Biochemist: The target is a class I SAM-dependent methyltransferase, possibly just one domain of it, and the binder is a nanobody.

Target: MNDLDIFLKLLNNYLEKFNTLSGKYDRTINNYLELESLIDEYSSFIINTRNQEMWEKLQQQENCDLNQLIVSLREKSSRCVAIMEKYRALKLLSGVVEMTDYFKNIESCIAKEFGSFQITSNSKVLLVGSGSFPMTPLLIAKRTGAEVVGIDIDDEAIELGLGVVERLGTGLNIRLEKVSVENLDFTKDATHIICSSTVKEKYNILEQLHTLTNDNVVVAIRYGDQLKSLFNYPSKEVDKQKWNKIDDILRPDDVFDIELYRKV

Starting nanobody: EVQLQASGGGLVQAGGSLRLSCAASRSISSLRPMGWYRQAPGKQRELVASIISDRYTYYPDSVKGRFAISRDNAENTVYLQMNSLKPEDTAVYYCNTREGLDKQFWGQGTQVTVSS

Structure prediction before any mutation:
Amino acid sequence: MNDLDIFLKLLNNYLEKFNTLSGKYDRTINNYLELESLIDEYSSFIINTRNQEMWEKLQQQENCDLNQLIVSLREKSSRCVAIMEKYRALKLLSGVVEMTDYFKNIESCIAKEFGSFQITSNSKVLLVGSGSFPMTPLLIAKRTGAEVVGIDIDDEAIELGLGVVERLGTGLNIRLEKVSVENLDFTKDATHIICSSTVKEKYNILEQLHTLTNDNVVVAIRYGDQLKSLFNYPSKEVDKQKWNKIDDILRPDDVFDIELYRKV
Amino acid sequence: EVQLQASGGGLVQAGGSLRLSCAASRSISSLRPMGWYRQAPGKQRELVASIISDRYTYYPDSVKGRFAISRDNAENTVYLQMNSLKPEDTAVYYCNTREGLDKQFWGQGTQVTVSS
């Protein structure tokens, strides 16, 4: 069995594990350890340079089964990330984990993500796909004092996320709403918009935002190409008459990258 | 600020049941967890049940299947139904809710004693 065959078997094994563990979510924390371990392992796999090289070789040897495997892995791993956020929310809210130093650890992780994206206390920040554990909007509100709104269309995500915000966001200018961008008054006044890497429709949303937002908005799209596309929805071409890509922040030690857009 | 008042403790034979009640002095958001802890002599206080909303519950393995937490938001009350009680369940039971990162509100304890 050659190295590429071994690599393909590894990818199929991850898919089987994601399928199995996504089915175990029962609105409790009973099964969180197995999923946490799998996500940690997969994240390390995605950022490993040798695996990125094997991925490039595999793509050169085109076959139809690979395309189906890619789509399935992306969809199932993204679902498992959403489930892991639910587990994290439930662990916090149930009192199983004491969170006295929680912000210290997370703040160090976020600093690298915002180095090229200037948000101030006067900013109005919209986070699309805020999820069940809305850490990005919480840290933005904490670091900057900006007005932050997170949105999601998933009922459970909003319910759990509201609990997390109540627990971790006391005194911060942050709220969550179950709504789409076109039905939110805040959208027109937003200065910064961030689309989560797991929002499948993020480029369709970017198209919608052109008419919904003011001319000074900056939109950050979280994405993953190449090997990272097995864990993120990949980048797509945008209408260059409507949106100008002003930065492309590649993050070799992280599972997603960031594109920044402004209106033409 | 909330005040919590726990009641329903007592003496019971092994295999018996008790129902604890915890009344809050005011309405608490359904998204804020309500919980029951216990502390036996010489032991640390431990979580035995937690509920968020009507839907999300947690129990450690030591009580899973025997204890059931429920919440009545209209009455501002949380309940702990304890079945198949064992001498090891003997402890002072406290109800709790949390606000923010570090602020906890505790009820007065209610003694549960399970005789063999």

Numbering runs sequentially along each chain, not by an antibody scheme. Where is the site?

Structural biologist: It spans the target's helical residues Leu90, Leu93, Ser94 and Glu156 to Leu168, plus loops around Arg27 and Val96. Every structure and binding effect here is a computational prediction, not a measurement.

Biochemist: In the nanobody's CDR3, Gly100 hydrogen-bonds through its backbone to the target's Arg167. What does G100F do?

Structural biologist: Predicted binding is weaker, and no reliable pose emerges. The loop may need glycine's flexibility or small size here.

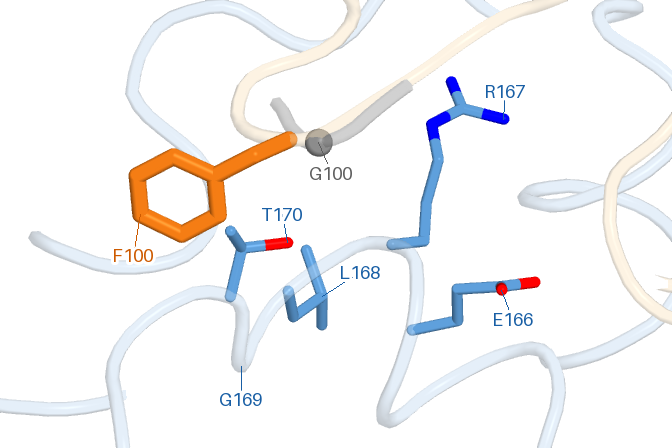
G100F near the target's Glu166, Arg167 and Leu168, with the old residue gray, the new one orange and the target blue. Here and below, any dashes link polar atoms that lie close in one sampled model; the description keeps to bonds found in a majority of the models.

Biochemist: Ile52, in CDR2, rests against the target's Leu93. What about I52T?

Structural biologist: It is predicted to be deleterious, leaving the pose uncertain. A smaller, polar side chain probably suits that greasy neighbor less well.

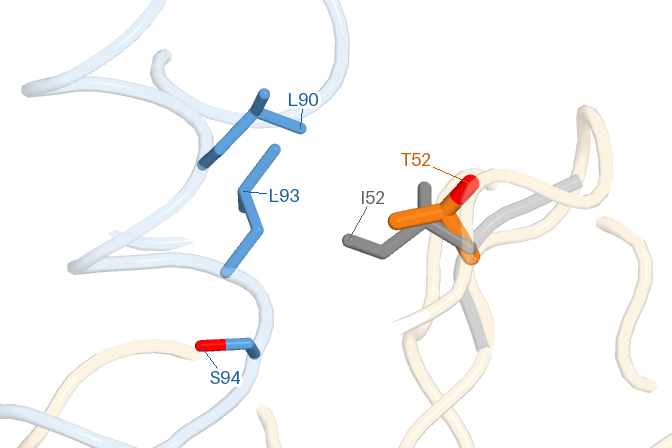
I52T superimposed on the earlier pose, beside the target's Leu90, Leu93 and Ser94.

Biochemist: Leu31, in CDR1, lies against the target's Glu159 and Leu162. And L31I?

Structural biologist: This variant is predicted to bind more tightly and becomes the incumbent. Ile31 keeps Leu162 and trades Glu159 for Gly163, so its branching may fit the helix surface better.

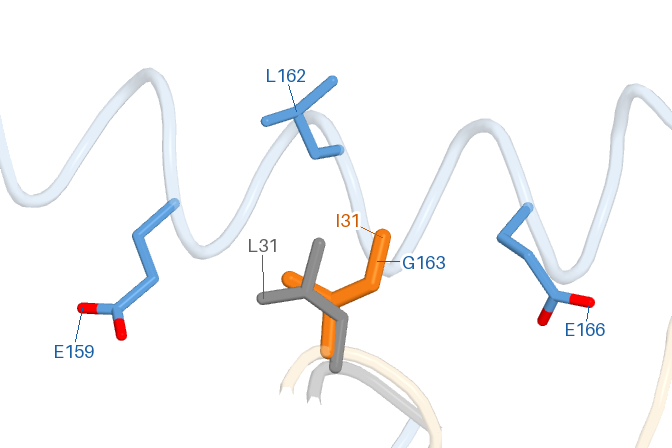
L31I with the target's Glu159, Leu162, Gly163 and Glu166.

Biochemist: In CDR2, Ser50 touches the target's Ser94 and hydrogen-bonds to its backbone. Tyr56 contacts the target's Arg27, Leu90 and Leu160, and both touches and hydrogen-bonds to Glu156 and Glu159. How does S50H+Y56I fare?

Structural biologist: It gives a large predicted loss and no dependable pose. Either substitution could disrupt hydrogen bonding, and their effects can't be separated.

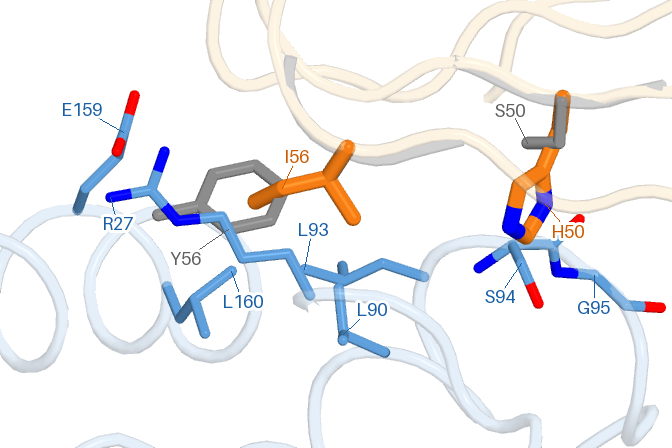
S50H+Y56I overlaid on the earlier pose, with the target's Arg27, Leu90, Ser94 and Glu159.

Biochemist: What about Y56R alone, at that tyrosine between the target's leucines and glutamates?

Structural biologist: Predicted binding is far weaker, with no settled placement. Arginine could pair with the glutamates, but it probably replaces the ring's packing poorly and may be repelled by the target's Arg27.

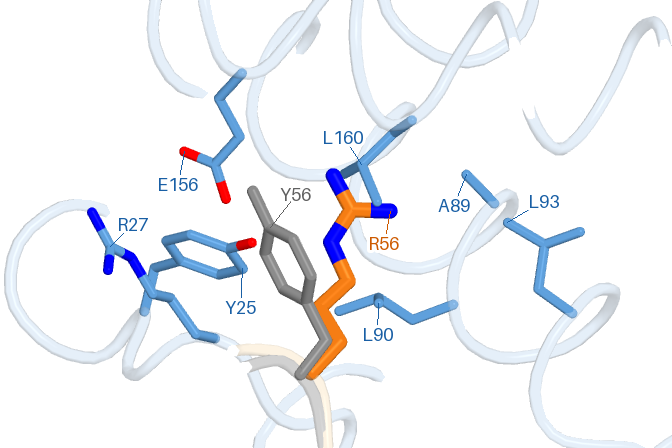
Y56R placed on the earlier pose, among the target's Arg27, Leu90, Glu156 and Leu160.

Biochemist: Arg32, in CDR1, leans on the target's Glu166. What happens with R32Q?

Structural biologist: It is predicted to be neutral, so the incumbent keeps arginine. Gln32 only grazes Glu166, suggesting that this contact contributes little.

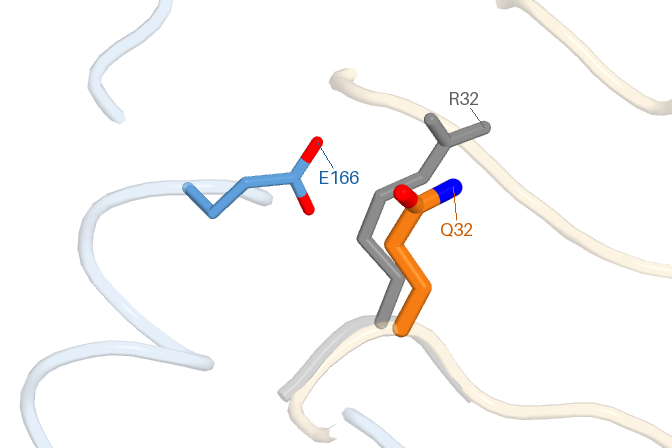
R32Q beside the target's Glu166.

Biochemist: The nanobody's Tyr56 hydrogen-bonds to the target's Glu156 and Glu159. How does Y56S, another hydroxyl-bearing residue, compare?

Structural biologist: It is predicted to bind much more weakly, and its pose is unresolved. Serine is probably too short to reach the glutamates or cover the leucines.

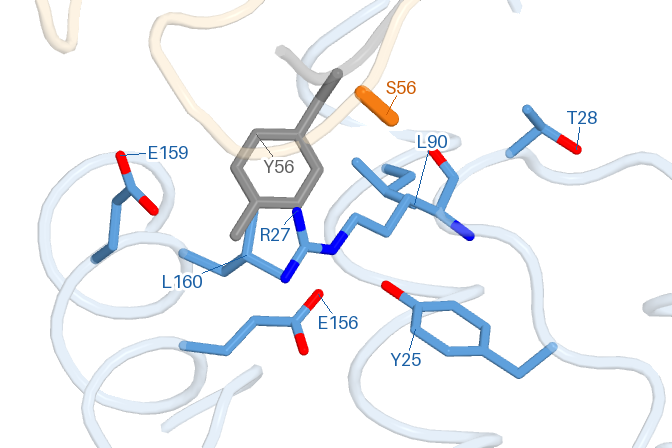
Y56S set on the earlier pose, with the target's Arg27, Leu90, Glu156 and Glu159.

Biochemist: Back at the nanobody's Ile52, which touches the target's Leu93, what does I52F do?

Structural biologist: It brings a large predicted gain and joins Ile31 in the incumbent. Phe52 keeps Leu93 and also reaches the target's Glu159, Leu160 and Gly163. Ile31 loses its packing on Gly163, and Tyr56 its packing on Glu159, but the ring seems to more than compensate by bridging the helices. Together with the threonine result, this suggests a need for hydrophobic bulk.

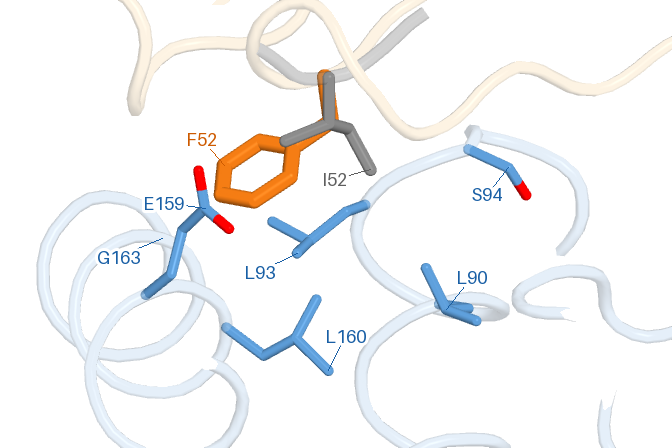
I52F among the target's Leu93, Glu159, Leu160 and Gly163.

Biochemist: Arg55, in CDR2, forms a salt bridge with the target's Glu159 but sits near the like-charged Arg27. What about R55D?

Structural biologist: It is far inferior by the score, with no trustworthy pose. Aspartate would forfeit the salt bridge and bring negative charge near Glu156 and Glu159, probably outweighing any attraction to Arg27.

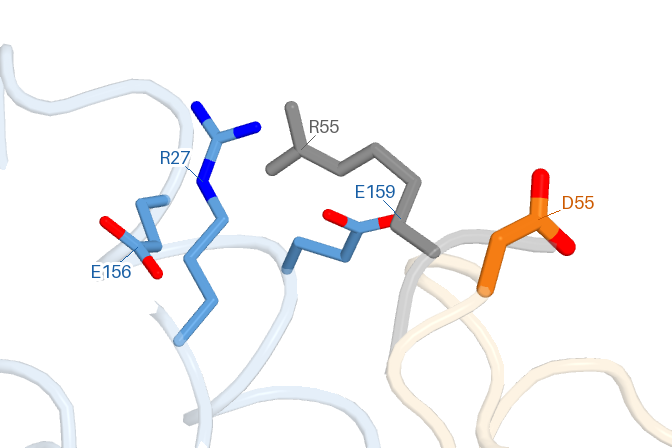
R55D overlaid on the earlier pose, near the target's Arg27, Glu156 and Glu159.

Biochemist: Tyr56 still hydrogen-bonds to those glutamates. Leu101, in CDR3, touches the target's Leu168 and makes a backbone-to-backbone hydrogen bond with Arg167. And Y56T+L101F?

Structural biologist: Predicted binding is much weaker, and the nanobody has no clear placement. Losing the tyrosine may be explanation enough, so Phe101 can't be judged.

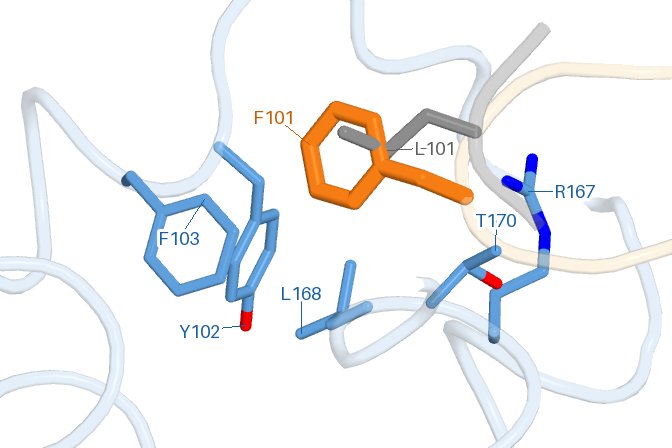
L101F superimposed on the earlier pose, by the target's Phe103, Arg167 and Leu168.

Biochemist: The nanobody's Arg98, in CDR3, forms a salt bridge with the target's Glu98 and lies near the positive Arg167. What does R98L do?

Structural biologist: The result is a predicted loss. Leu98 packs against Arg167, and the nanobody's Leu101 picks up the target's Met99. However, the salt bridge goes, as do the backbone hydrogen bonds from Gly100 and Leu101 to Arg167, so a shifted loop may be the cost.

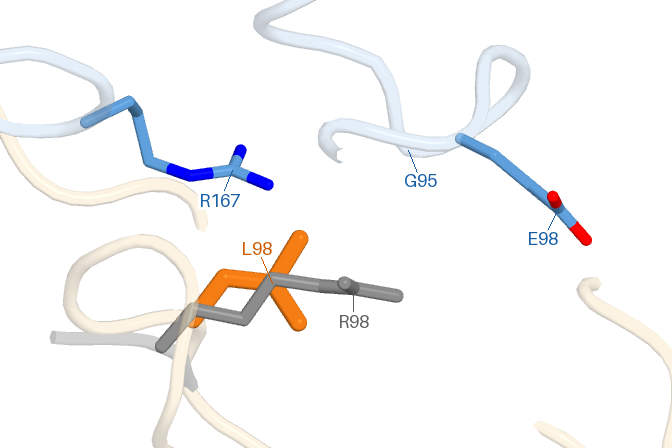
R98L with the target's Gly95, Glu98 and Arg167.

Biochemist: The ring of the nanobody's Tyr56 sits against the target's Arg27, Leu90 and Leu160. How does Y56W fare?

Structural biologist: It is predicted to be strongly deleterious, with no convincing pose. Aromatic character seems insufficient, as tryptophan is bulkier and lacks the hydroxyl.

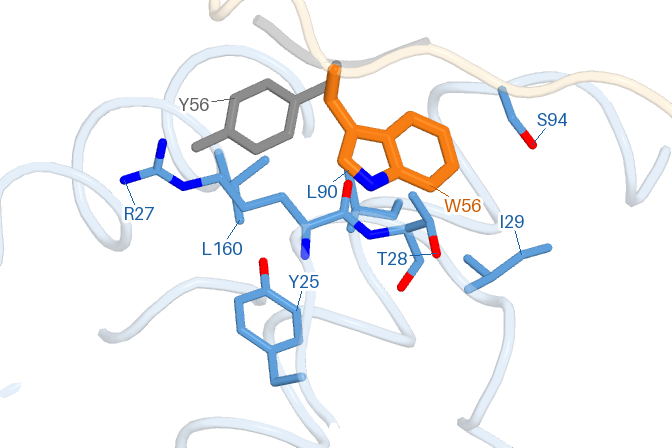
Y56W laid over the earlier pose, with the target's Arg27, Ile29, Leu90 and Leu160.

Biochemist: In CDR3, Arg98 pairs with the target's Glu98, and Gly100 hydrogen-bonds to Arg167. What about R98W+G100V?

Structural biologist: This variant is predicted to bind far more weakly. Trp98 lies against the target's Gly95 and Arg167, but Val100 makes no lasting contact, and Leu101 loses both Arg167 and Leu168. In CDR2, Ser53 gains packing on Glu159 while Ser50 loses it on Ser94. The CDR3 tip appears displaced, and either substitution could be responsible.

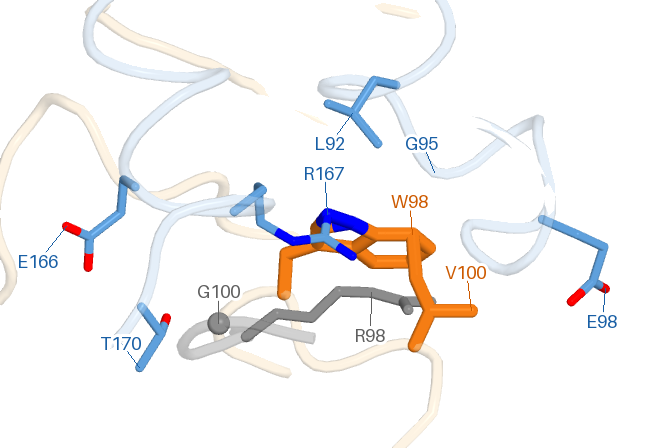
R98W+G100V near the target's Gly95, Glu98, Glu166 and Arg167.

Biochemist: Ser53, in CDR2, hydrogen-bonds to the target's Glu159, and Arg98 has its salt bridge to the target's Glu98. How does S53G+R98P compare?

Structural biologist: Predicted binding is stronger, and both substitutions enter the incumbent. Gly53 has no stable contact, while Pro98 packs against Arg167. Unlike Leu98, it leaves the backbone hydrogen bonds of Gly100 and Leu101 intact. Proline may brace the loop while removing a charge repulsion, but neither substitution is tested alone, so the credit can't be assigned.

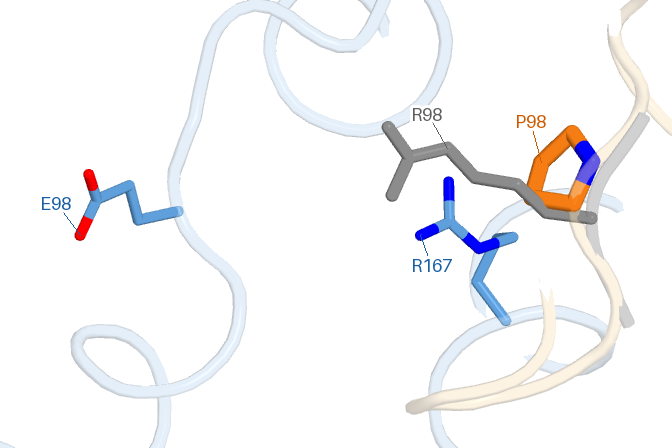
R98P beside the target's Glu98 and Arg167.

Biochemist: Tyr56 sits among the target's Arg27, leucines and glutamates, and the nanobody's Tyr58 covers Ile29, Ser94 and Val96. What does Y56G+Y58H do?

Structural biologist: It yields a large predicted loss, without a reliable pose. Removing the Tyr56 side chain could account for that, so His58's effect is unknown.

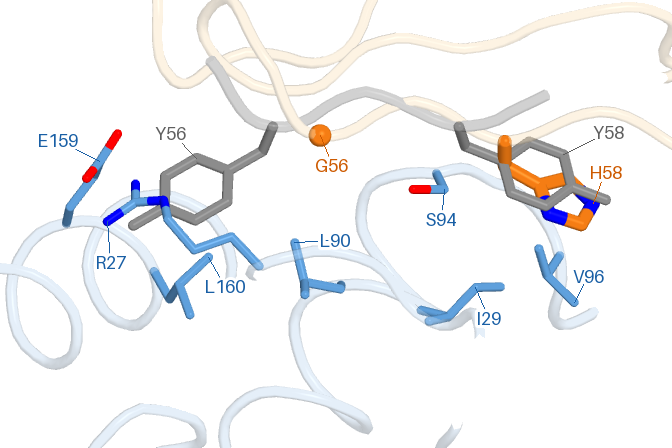
Y56G+Y58H overlaid on the earlier pose, with the target's Arg27, Ile29, Leu90, Val96 and Glu159.

Biochemist: Which design is best overall?

Structural biologist: The one carrying L31I+I52F+S53G+R98P. It is predicted to bind much more tightly than the starting nanobody, and its interface is modelled with confidence.

Final nanobody: EVQLQASGGGLVQAGGSLRLSCAASRSISSIRPMGWYRQAPGKQRELVASIFGDRYTYYPDSVKGRFAISRDNAENTVYLQMNSLKPEDTAVYYCNTPEGLDKQFWGQGTQVTVSS

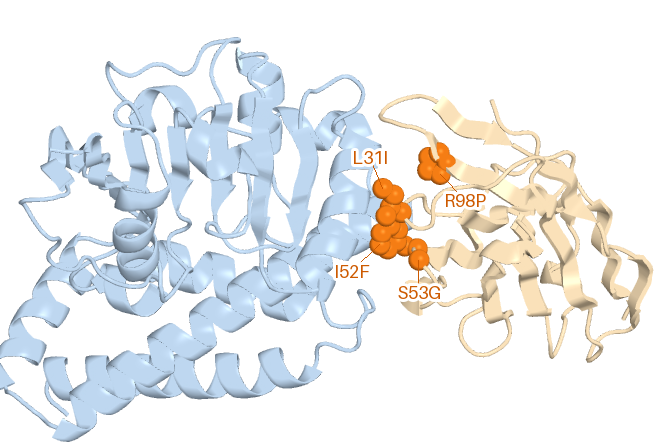
The whole final complex, with the target pale blue, the nanobody pale orange and side chains that differ from the start as orange spheres.

Biochemist: So what does this target want from a binder?

Structural biologist: The predictions favor an interface centered on CDR2. Position 56 wants tyrosine, whose ring packs on the target's Leu90 and Leu160 while it hydrogen-bonds to Glu156 and Glu159. Position 52 wants a large hydrophobic side chain such as phenylalanine, spanning Leu93 and the helix around Leu160, and Arg55 supplies a positive partner for Glu159. Ser50 and Tyr58 hold the edge at Ser94, though neither is tested alone.

In CDR1, isoleucine is favored over leucine at 31, and position 32 tolerates glutamine. CDR3 does best with Gly100 and Leu101 backbone-bonded to the target's Arg167, and with Pro98, at least alongside Gly53. The predictions argue against replacing Tyr56, a small polar residue at 52, an acid at 55, bulk at 100, and substitutions at 98 that disturb those backbone bonds.